A tyrosine on a loop of the target, a DUF1266 domain-containing protein from Betaproteobacteria, lies against two helices of a 93-residue minibinder. The structures and outcomes here are computed rather than measured, reflecting how a structure prediction model rates each variant's interface.

Target sequence: MNPLQLHSAGATVAHTSPFAALEVPMDTGMLASELRETWVQPLYFGIHKAAAQDFLVGNAHCITVELISQLLANFDWRSRTVGAYLVAVSDKAELTTWIDRLLLRSDVCYAGAAYCFALAAINSEESIAFLEEYLSYYLSQTELWFDQAHAMAALSYLDDVNGTARAAHYGEEWASFVANKTNWNLEESIARFKESMIKLQNIRSRIALNDAL

Starting binder: SEWTEKKKKILAELLEALKENPNDEEPISAVMEFIAANGQNPEILKLLKKSPEAKKVAKEVLASKDKDAFMDKYGPLINMLPQLKHIAEKILK

Backbone model:
């Protein structure tokens, strides 16, 4: 097994959930080297660096449903992370259900932060309902250290943006979830999430400015 | 289980790659990714506790105080840092 396939296989997750029946593409082969080198390599570390932001602004016209579909279909956390970032940047709300299925299934590590980011970026009644469905199940799964903090942070962000108080409904479930987890800090998770959303809004504004010129 | 036996084989290959390239980012991050995904499994944890390479990674995780520096080096692994620290503590007892 080559090193990249070995990394991907190490980051897969098997667990029992009511969401195992949700169908998603699960391409286990290596992503085409052109897509990996052009799109995944520059972006999978996230959008925090100026180089990643400049890349997204400069290549926004290339972000298509077909590109995102190839990334999300790949059974690899790096490809799926980038696919979710591209959904958020391009506001491809038609892909909301696909993102939700990936989040609810939780069959790869790390990409769930990007799924929550994309659902928050879409900011629809549907995307909010998906975050709540995730929390309603996964906060009770105290043995699963998945994306519960990211989903809480996304919902908290959306409450601030929309003037709602949905995250407060999960306060007792969150406290129970982290009771034996000494390294979690929800306030810090929320702050990091909000920082990422600010960067997204700046990227989108730069794209919109380019389109107007 | 069959799943656990598959993961043990993956771990052995990852630890061998780290031993051959102890300072390379790719082998280090692959072991961190594996620990976060699998380190709650008691059979896997037992193997991690016997590995000098895994213990070195666990020490690096616990020594990490600058989250921005960690994110610069390991990217999205920052999102699992609390879980990584929890398992790293178990590896080192």
């Amino acid at each position: 097994m080559n090193p990249l396939q070995l990394h991907s296989a190490g980051a897969t997750v098997a667990h029992t959930s009511p969401f195992a029946a949700l169908e998603v593409p699960m391409d286990t082969g290596m992503l085409a080297s052109e897509l990996r080198e052009t799109w995944v390599q520059p972006l999978y570390f996230g959008i925090h660096k100026a180089a990643a932001q400049d890349f997204l602004v400069g290549n926004a016209h290339c972000i298509t449903v077909e590109l995102i579909s190839q990334l999300l279909a790949n059974f690899d956390w790096r490809s799926r992370t980038v696919g979710a970032y591209l959904v958020a940047v391009s506001d491809k709300a038609e892909l909301t259900t696909w993102i939700d299925r990936l989040l609810l299934r939780s069959d790869v590590c790390y990409a769930g932060a990007a799924y929550c980011f994309a659902l928050a970026a879409i900011n629809s009644e549907e995307s909010i309902a998906f975050l709540e469905e995730y929390l309603s199940y996964y906060l009770s799964q105290t043995e699963l250290w998945f994306d519960q903090a990211h989903a809480m942070a996304a919902l908290s962000y959306l409450d601030d943006v929309n003037g709602t108080a949905r995250a407060a409904h999960y306060g007792e479930e969150w406290a129970s979830f982290v009771a034996n987890k000494t390294n979690w800090n929800l306030e810090e998770s929320i702050a990091r999430f909000k920082e990422s959303m600010i960067k997204l809004q700046n990227i989108r504004s730069r794209i919109a400015l380019n389109d107007a010129l | 289980s069959e799943w656990t036996e598959k993961k043990k084989k993956i771990l052995a290959e990852l630890l061998e790659a780290l031993k051959e390239n102890p300072n390379d980012e790719e082998p280090i991050s692959a072991v961190m990714e594996f620990i976060a995904a699998n380190g709650q499994n008691p059979e896997i944890l037992k193997l991690l506790k016997k590995s000098p390479e895994a213990k070195k990674v666990a020490k690096e995780v616990l020594a990490s105080k600058d989250k921005d520096a960690f994110m610069d080096k390991y990217g999205p692994l920052i999102n699992m840092l609390p879980q990584l620290k929890h398992i790293a503590e178990k590896i080192l007892k």

That tyrosine is Tyr110, and binder helices 2 and 6 meet both it and the target's Trp77. Helix 1 follows the target from Leu6 to Ala14, while helix 5 reaches its His48 and Glu188. Each design mutates the baseline, the best binder so far.

## Design 1: L14Y/E89K

What happens when a leucine grows and a charge flips? L14Y/E89K replaces Leu14, which rests on target Leu6, and Glu89, which grazes target Asn183. The design ranks far worse, and the model cannot place it confidently. Tyrosine may be too bulky here, though the charge reversal could also matter.

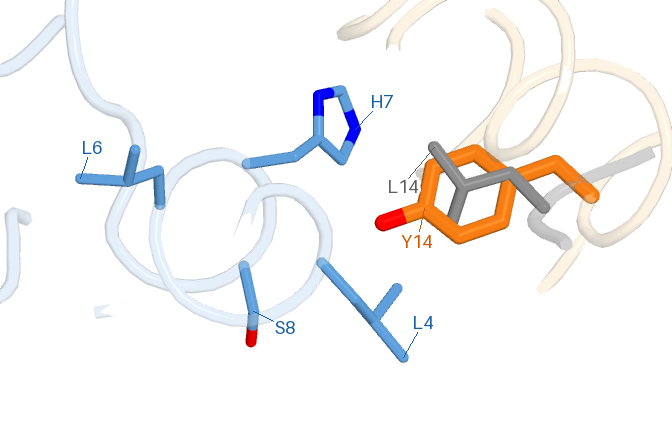
L14Y near target Leu6 and His7, with the old side chain gray, the new one orange and target residues blue. The close-ups each come from a single predicted structure, whose polar contacts are dashed; the description keeps to bonds found in a majority of the models.

## Design 2: E26H/P82L

Can leucine stand in for a helix 6 proline? In E26H/P82L, the outgoing Glu26 brushes target His7, and Pro82 sits against target Asn183 and Trp184. The calculation strongly disfavors the pair and finds no reliable binding arrangement. Proline's compact ring may suit the tryptophan, but its role is not isolated.

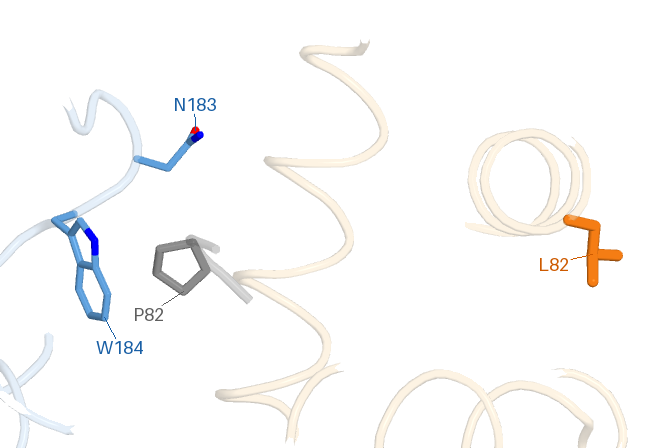
P82L laid onto the baseline's pose, beside target Asn183 and Trp184.

## Design 3: E26N/A37N

How does helix 2 take to two asparagines? E26N/A37N alters Glu26, near target His7, and Ala37, which lightly touches target Gly10 through Thr12 and Cys109. This is a much poorer predicted binder, with an uncertain position on the target. Perhaps position 37 lacks room for a larger, polar group.

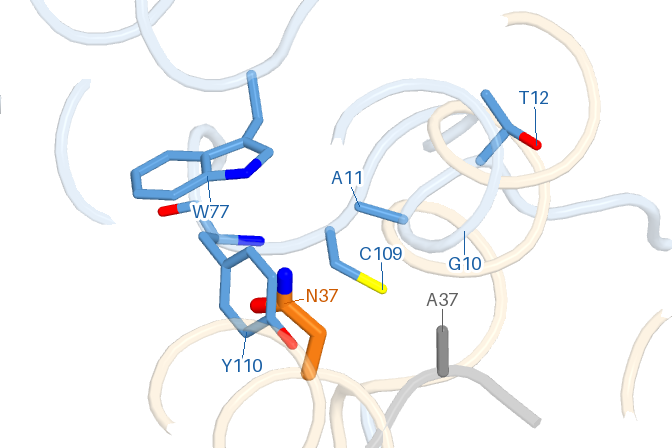
A37N overlaid on the baseline's pose, near target Gly10, Ala11, Thr12 and Cys109.

## Design 4: A30S/A36H

What if two alanines become polar? A30S/A36H replaces Ala30, against target His7, and Ala36, against target Tyr110. The design ranks better and becomes the baseline.

Ser30 hydrogen bonds to His7, while His36 lies against target Cys109 and Tyr110 and hydrogen bonds to the tyrosine. Elsewhere, binder Glu33 gains a hydrogen bond to His7, and binder Met80 meets target Phe146. Both mutations add a polar partner where there was only a methyl group, so either could explain the gain.

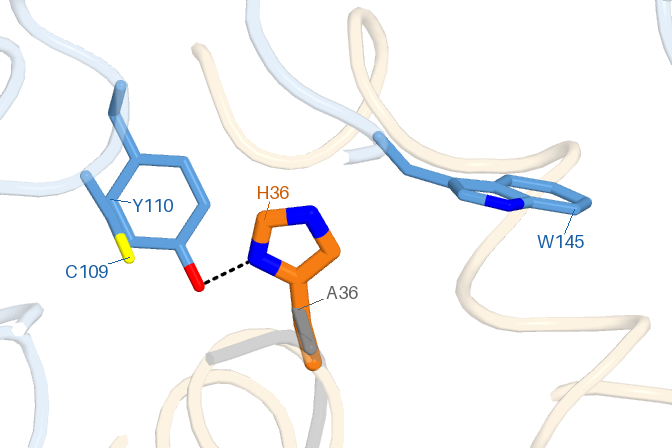
A36H with target Cys109, Tyr110 and Trp145.

## Design 5: W3Y/E13N/Q83V

What do three smaller side chains do? W3Y/E13N/Q83V changes Trp3, which covers target Thr12 through Ala14, Glu13, on target Leu6, and Gln83, on target Trp145. The result ranks far worse. Val83 reaches target Trp145 and Trp184, but Tyr3 only skims its patch and Asn13 has no lasting contact, suggesting that helix 1 has loosened.

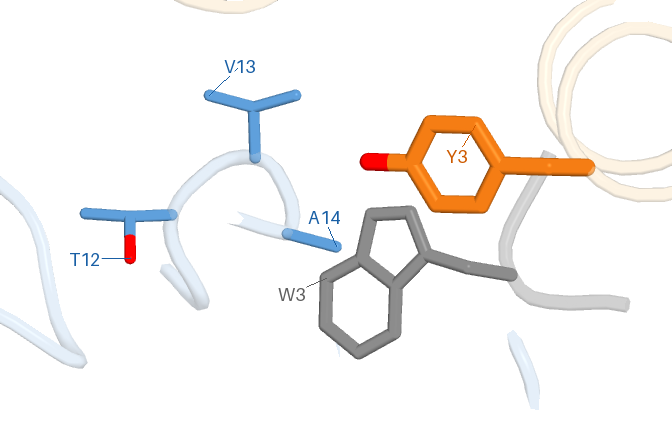
W3Y beside target Thr12, Val13 and Ala14.

## Design 6: W3Y/K67F

How does that tyrosine fare in different company? W3Y/K67F again takes Trp3 off target Thr12 through Ala14, and replaces Lys67, which forms a salt bridge with target Glu188. The calculation disfavors it. Tyr3 touches Ala14 and hydrogen bonds to its backbone, while Phe67 leans on target Arg192. These contacts probably do not repay the loss of the broad tryptophan ring and the charge pair.

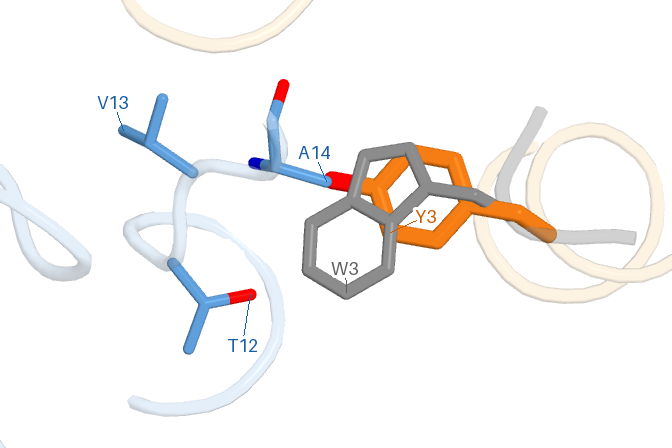
W3Y and the target stretch from Thr12 to Ala14.

## Design 7: S30Y/M71F

Do aromatic rings suit the target's histidines? S30Y/M71F replaces Ser30, hydrogen bonded to target His7, and Met71, resting on target His48. It is a far poorer predicted binder. Each ring touches its histidine, but the hydrogen bonds to His7 from binder Ser30 and Glu26 disappear. His7 may prefer polar partners to bulk.

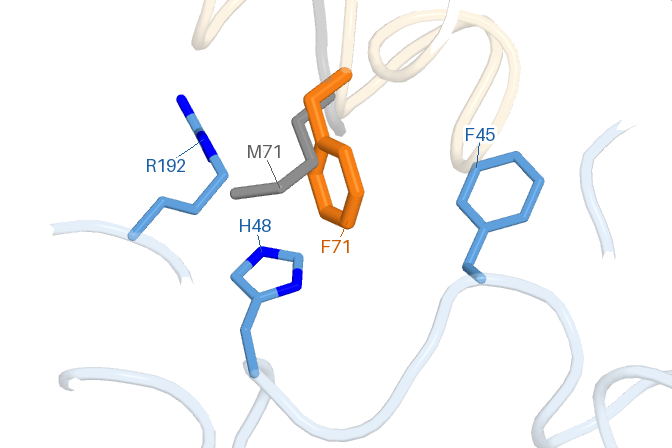
M71F among target Phe45, His48 and Arg192.

## Design 8: N23K/M71R/Q83H

What comes of adding lysine, arginine and histidine? N23K/M71R/Q83H changes Asn23, a loop residue with no steady target contact, Met71, on target His48, and Gln83, on target Trp145. The design ranks far better, and all three mutations join the baseline.

Lys23 still has no steady partner, Arg71 keeps His48, and His83 keeps Trp145. Elsewhere, binder Gln40 gains a hydrogen bond to the backbone of target Glu143, the backbone of binder Asn79 bonds to target His150, and binder Pro76 regains contact with target Tyr44.

Histidine's ring may suit the tryptophan, and the interface may settle more snugly overall. Yet Arg71 lies near target Arg192, another positive charge, so the contacts explain the gain only partly.

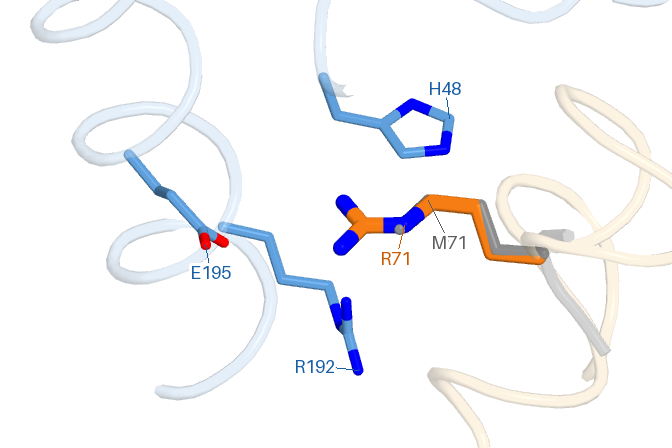
M71R with target His48, Arg192 and Glu195.

## Design 9: F34L/P82F

Can the binder give up one phenylalanine and add another? F34L/P82F replaces Phe34, lying over target Gly10, and Pro82, against target Asn183 and Trp184. The calculation strongly disfavors the exchange and yields no dependable pose. Glycine leaves backbone exposed that a flat ring may cover well, and enlarging Pro82 is again a suspect.

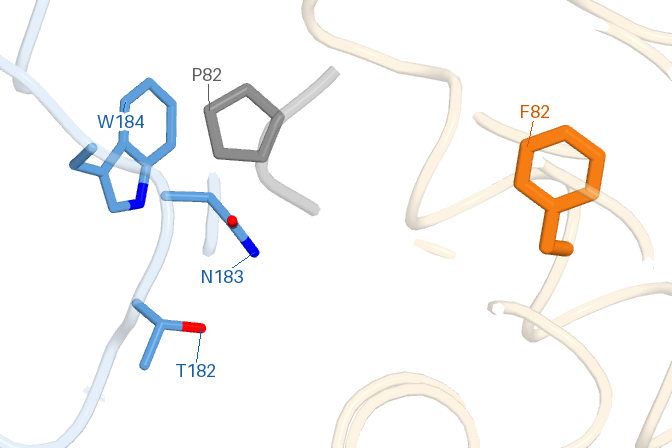
P82F placed on the baseline's pose, beside target Thr182, Asn183 and Trp184.

## Design 10: R71M/P76L/P82F

What if both helix 6 prolines change? R71M/P76L/P82F reverts Arg71, on target His48, and replaces Pro76, nestled among target Tyr44, Phe45 and Trp77, along with Pro82, on target Asn183 and Trp184. The design ranks far worse and cannot be placed with confidence. The prolines may shape the helix as well as fit its aromatic neighbors, though losing arginine could contribute.

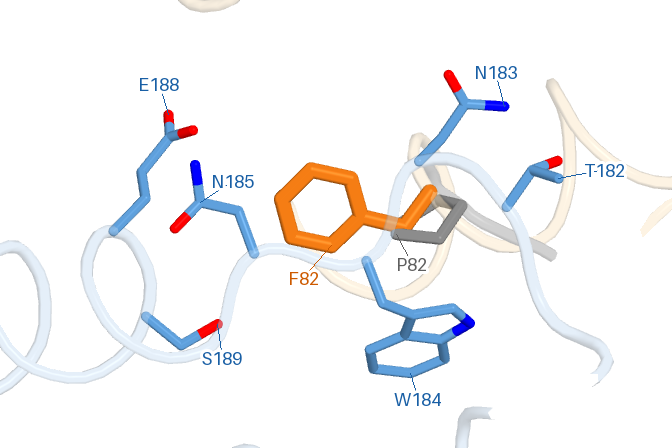
P82F near target Asn183, Trp184 and Glu188.

## Design 11: D72N/P76L/N79S

How does Leu76 do alongside two polar swaps? D72N/P76L/N79S changes Asp72, which skims target Phe45, His48 and Lys49, Pro76 in its aromatic cluster, and Asn79, on target His150. This is a much poorer predicted binder, again without a trustworthy pose. Leucine may fit the cluster badly, but it has not been tried alone.

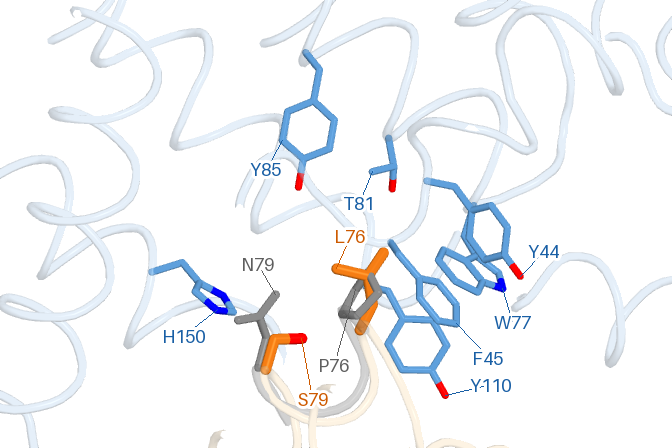
P76L/N79S with target Tyr44, Phe45, Trp77 and His150.

## Design 12: P76Y/N79Y/H83M

Does an aromatic surface welcome more rings? P76Y/N79Y/H83M replaces Pro76, against target Tyr44, Phe45 and Trp77, Asn79, against target His150, and His83, against target Trp145. It ranks far worse, leaving the complex uncertain. Two tyrosines could crowd helix 6 away from the target.

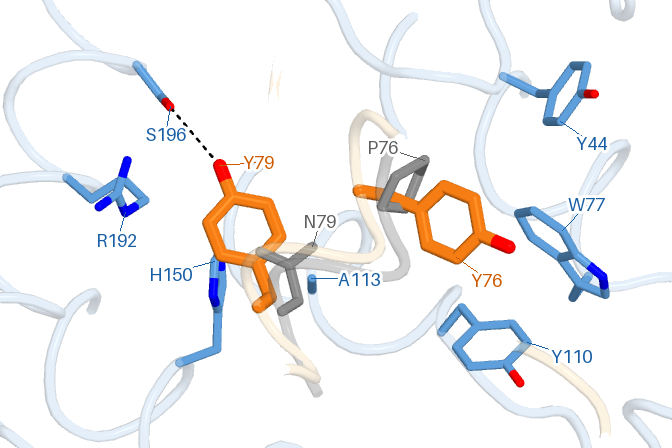
P76Y/N79Y among target Tyr44, Trp77, Tyr110 and His150.

## Design 13: K7V/D72N/P76E

What follows from rearranging charges? K7V/D72N/P76E replaces Lys7, which hydrogen bonds to the target backbone at Ala9, Gly10 and Thr12, plus Asp72, near target Lys49, and Pro76 in the aromatic cluster. The calculation heavily disfavors it.

The binder shifts. Glu76 hydrogen bonds to target Tyr85 and the Asn72 backbone to Lys49, but Val7 makes no steady contact and binder Trp3 leaves its patch. Valine cannot reproduce lysine's hydrogen bonds, which may release helix 1.

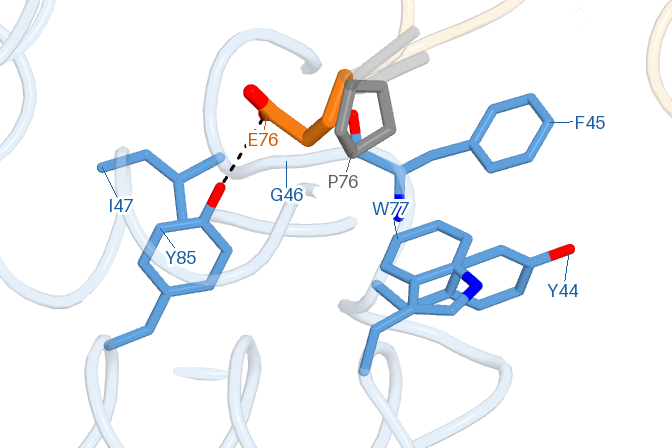
P76E with target Phe45, Gly46, Trp77 and Tyr85.

## Design 14: A37W/Q40Y/P76W

Is there room for three large rings? A37W/Q40Y/P76W replaces Ala37, now against target Ala11, Gln40, bonded to the backbone of target Glu143, and Pro76, among the target's aromatics. The design is a far poorer predicted binder, with no convincing placement. Crowding is plausible, since two compact residues become tryptophans.

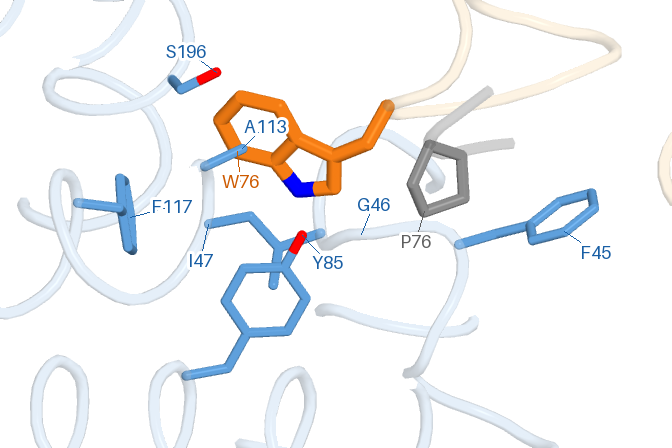
P76W near target Phe45, Tyr85 and Phe117.

## Design 15: L14F/E33M

Can nonpolar contact substitute for a salt bridge? L14F/E33M changes Leu14, on target Leu6, and Glu33, which pairs with target Arg78 and hydrogen bonds to target Trp77 and Tyr110. The design ranks about the same, so the baseline stays. Phe14 touches target Leu6 and His7, and Met33 lies against target His7, Gly10, Ala11 and Tyr110. The added packing may offset the lost polar bonds.

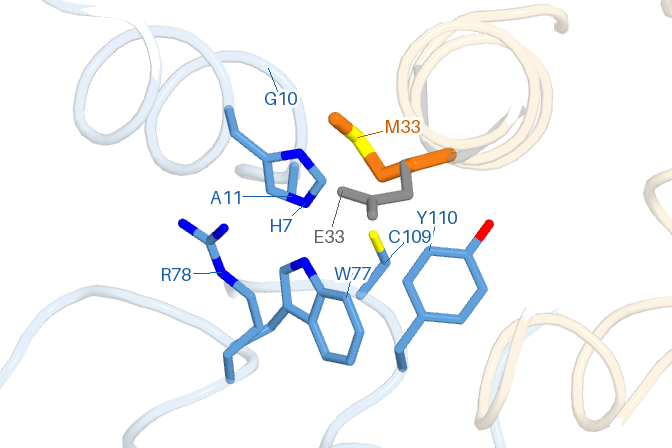
E33M among target His7, Trp77, Arg78 and Tyr110.

## Design 16: F34R/R71Q

What if arginine moves from helix 5 to helix 2? F34R/R71Q replaces Phe34, over target Gly10, and Arg71, on target His48 and near target Arg192. It ranks far worse. Gln71 hydrogen bonds to both His48 and Arg192, but Arg34 merely brushes target His7, the binder shifts, and its Trp3 loses contact. A charge in place of the flat ring seems the likelier cause, although the mutations were not separated.

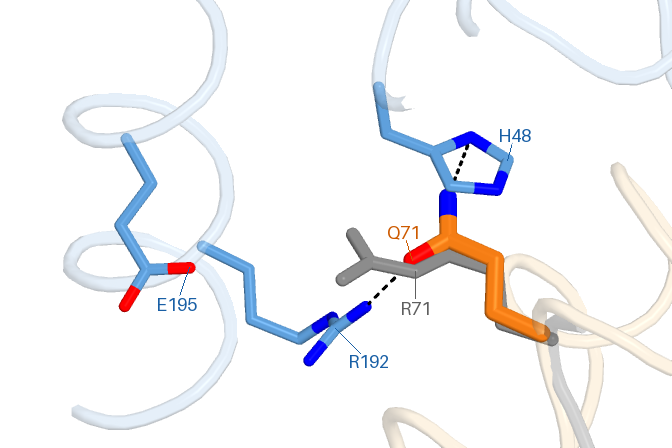
R71Q beside target His48, Arg192 and Glu195.

## What the target wants

The best overall is design 8, which carries N23K/A30S/A36H/M71R/Q83H. It ranks far better than the start and has a confidently predicted interface.

Final binder: SEWTEKKKKILAELLEALKENPKDEEPISSVMEFIHANGQNPEILKLLKKSPEAKKVAKEVLASKDKDAFRDKYGPLINMLPHLKHIAEKILK

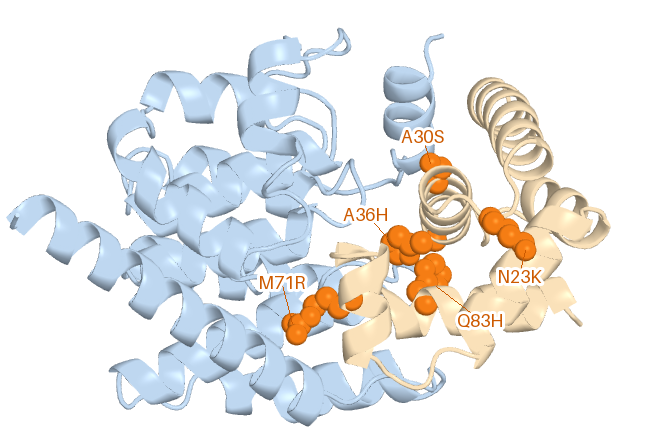
The final complex, with the target pale blue, the binder pale orange and side chains that differ from the start as orange spheres.

Along the target's Leu6 to Ala14, the predictions favor a binder with a broad ring at position 3, a long hydrogen bond donor at 7 and a flat nonpolar ring at 34. They also favor the pairing of small, polar Ser30 against target His7 with His36 against target Tyr110. Binder positions 14 and 33 look more flexible, accepting phenylalanine and methionine together.

Across the rest of the site, the favored binder keeps compact Pro76 and Pro82 against the target's aromatic rings, and Lys67 opposite target Glu188. It sets Arg71 on target His48 and His83 on target Trp145, mutations that arrived with Lys23 and can only be credited as a group.

The predictions argue against enlarging binder positions 37, 76 and 82, placing a large ring at 30, or giving up the contacts of Trp3, Lys7 and Phe34. Each warning comes from combined mutations, and the most often repeated concerns replacing the prolines.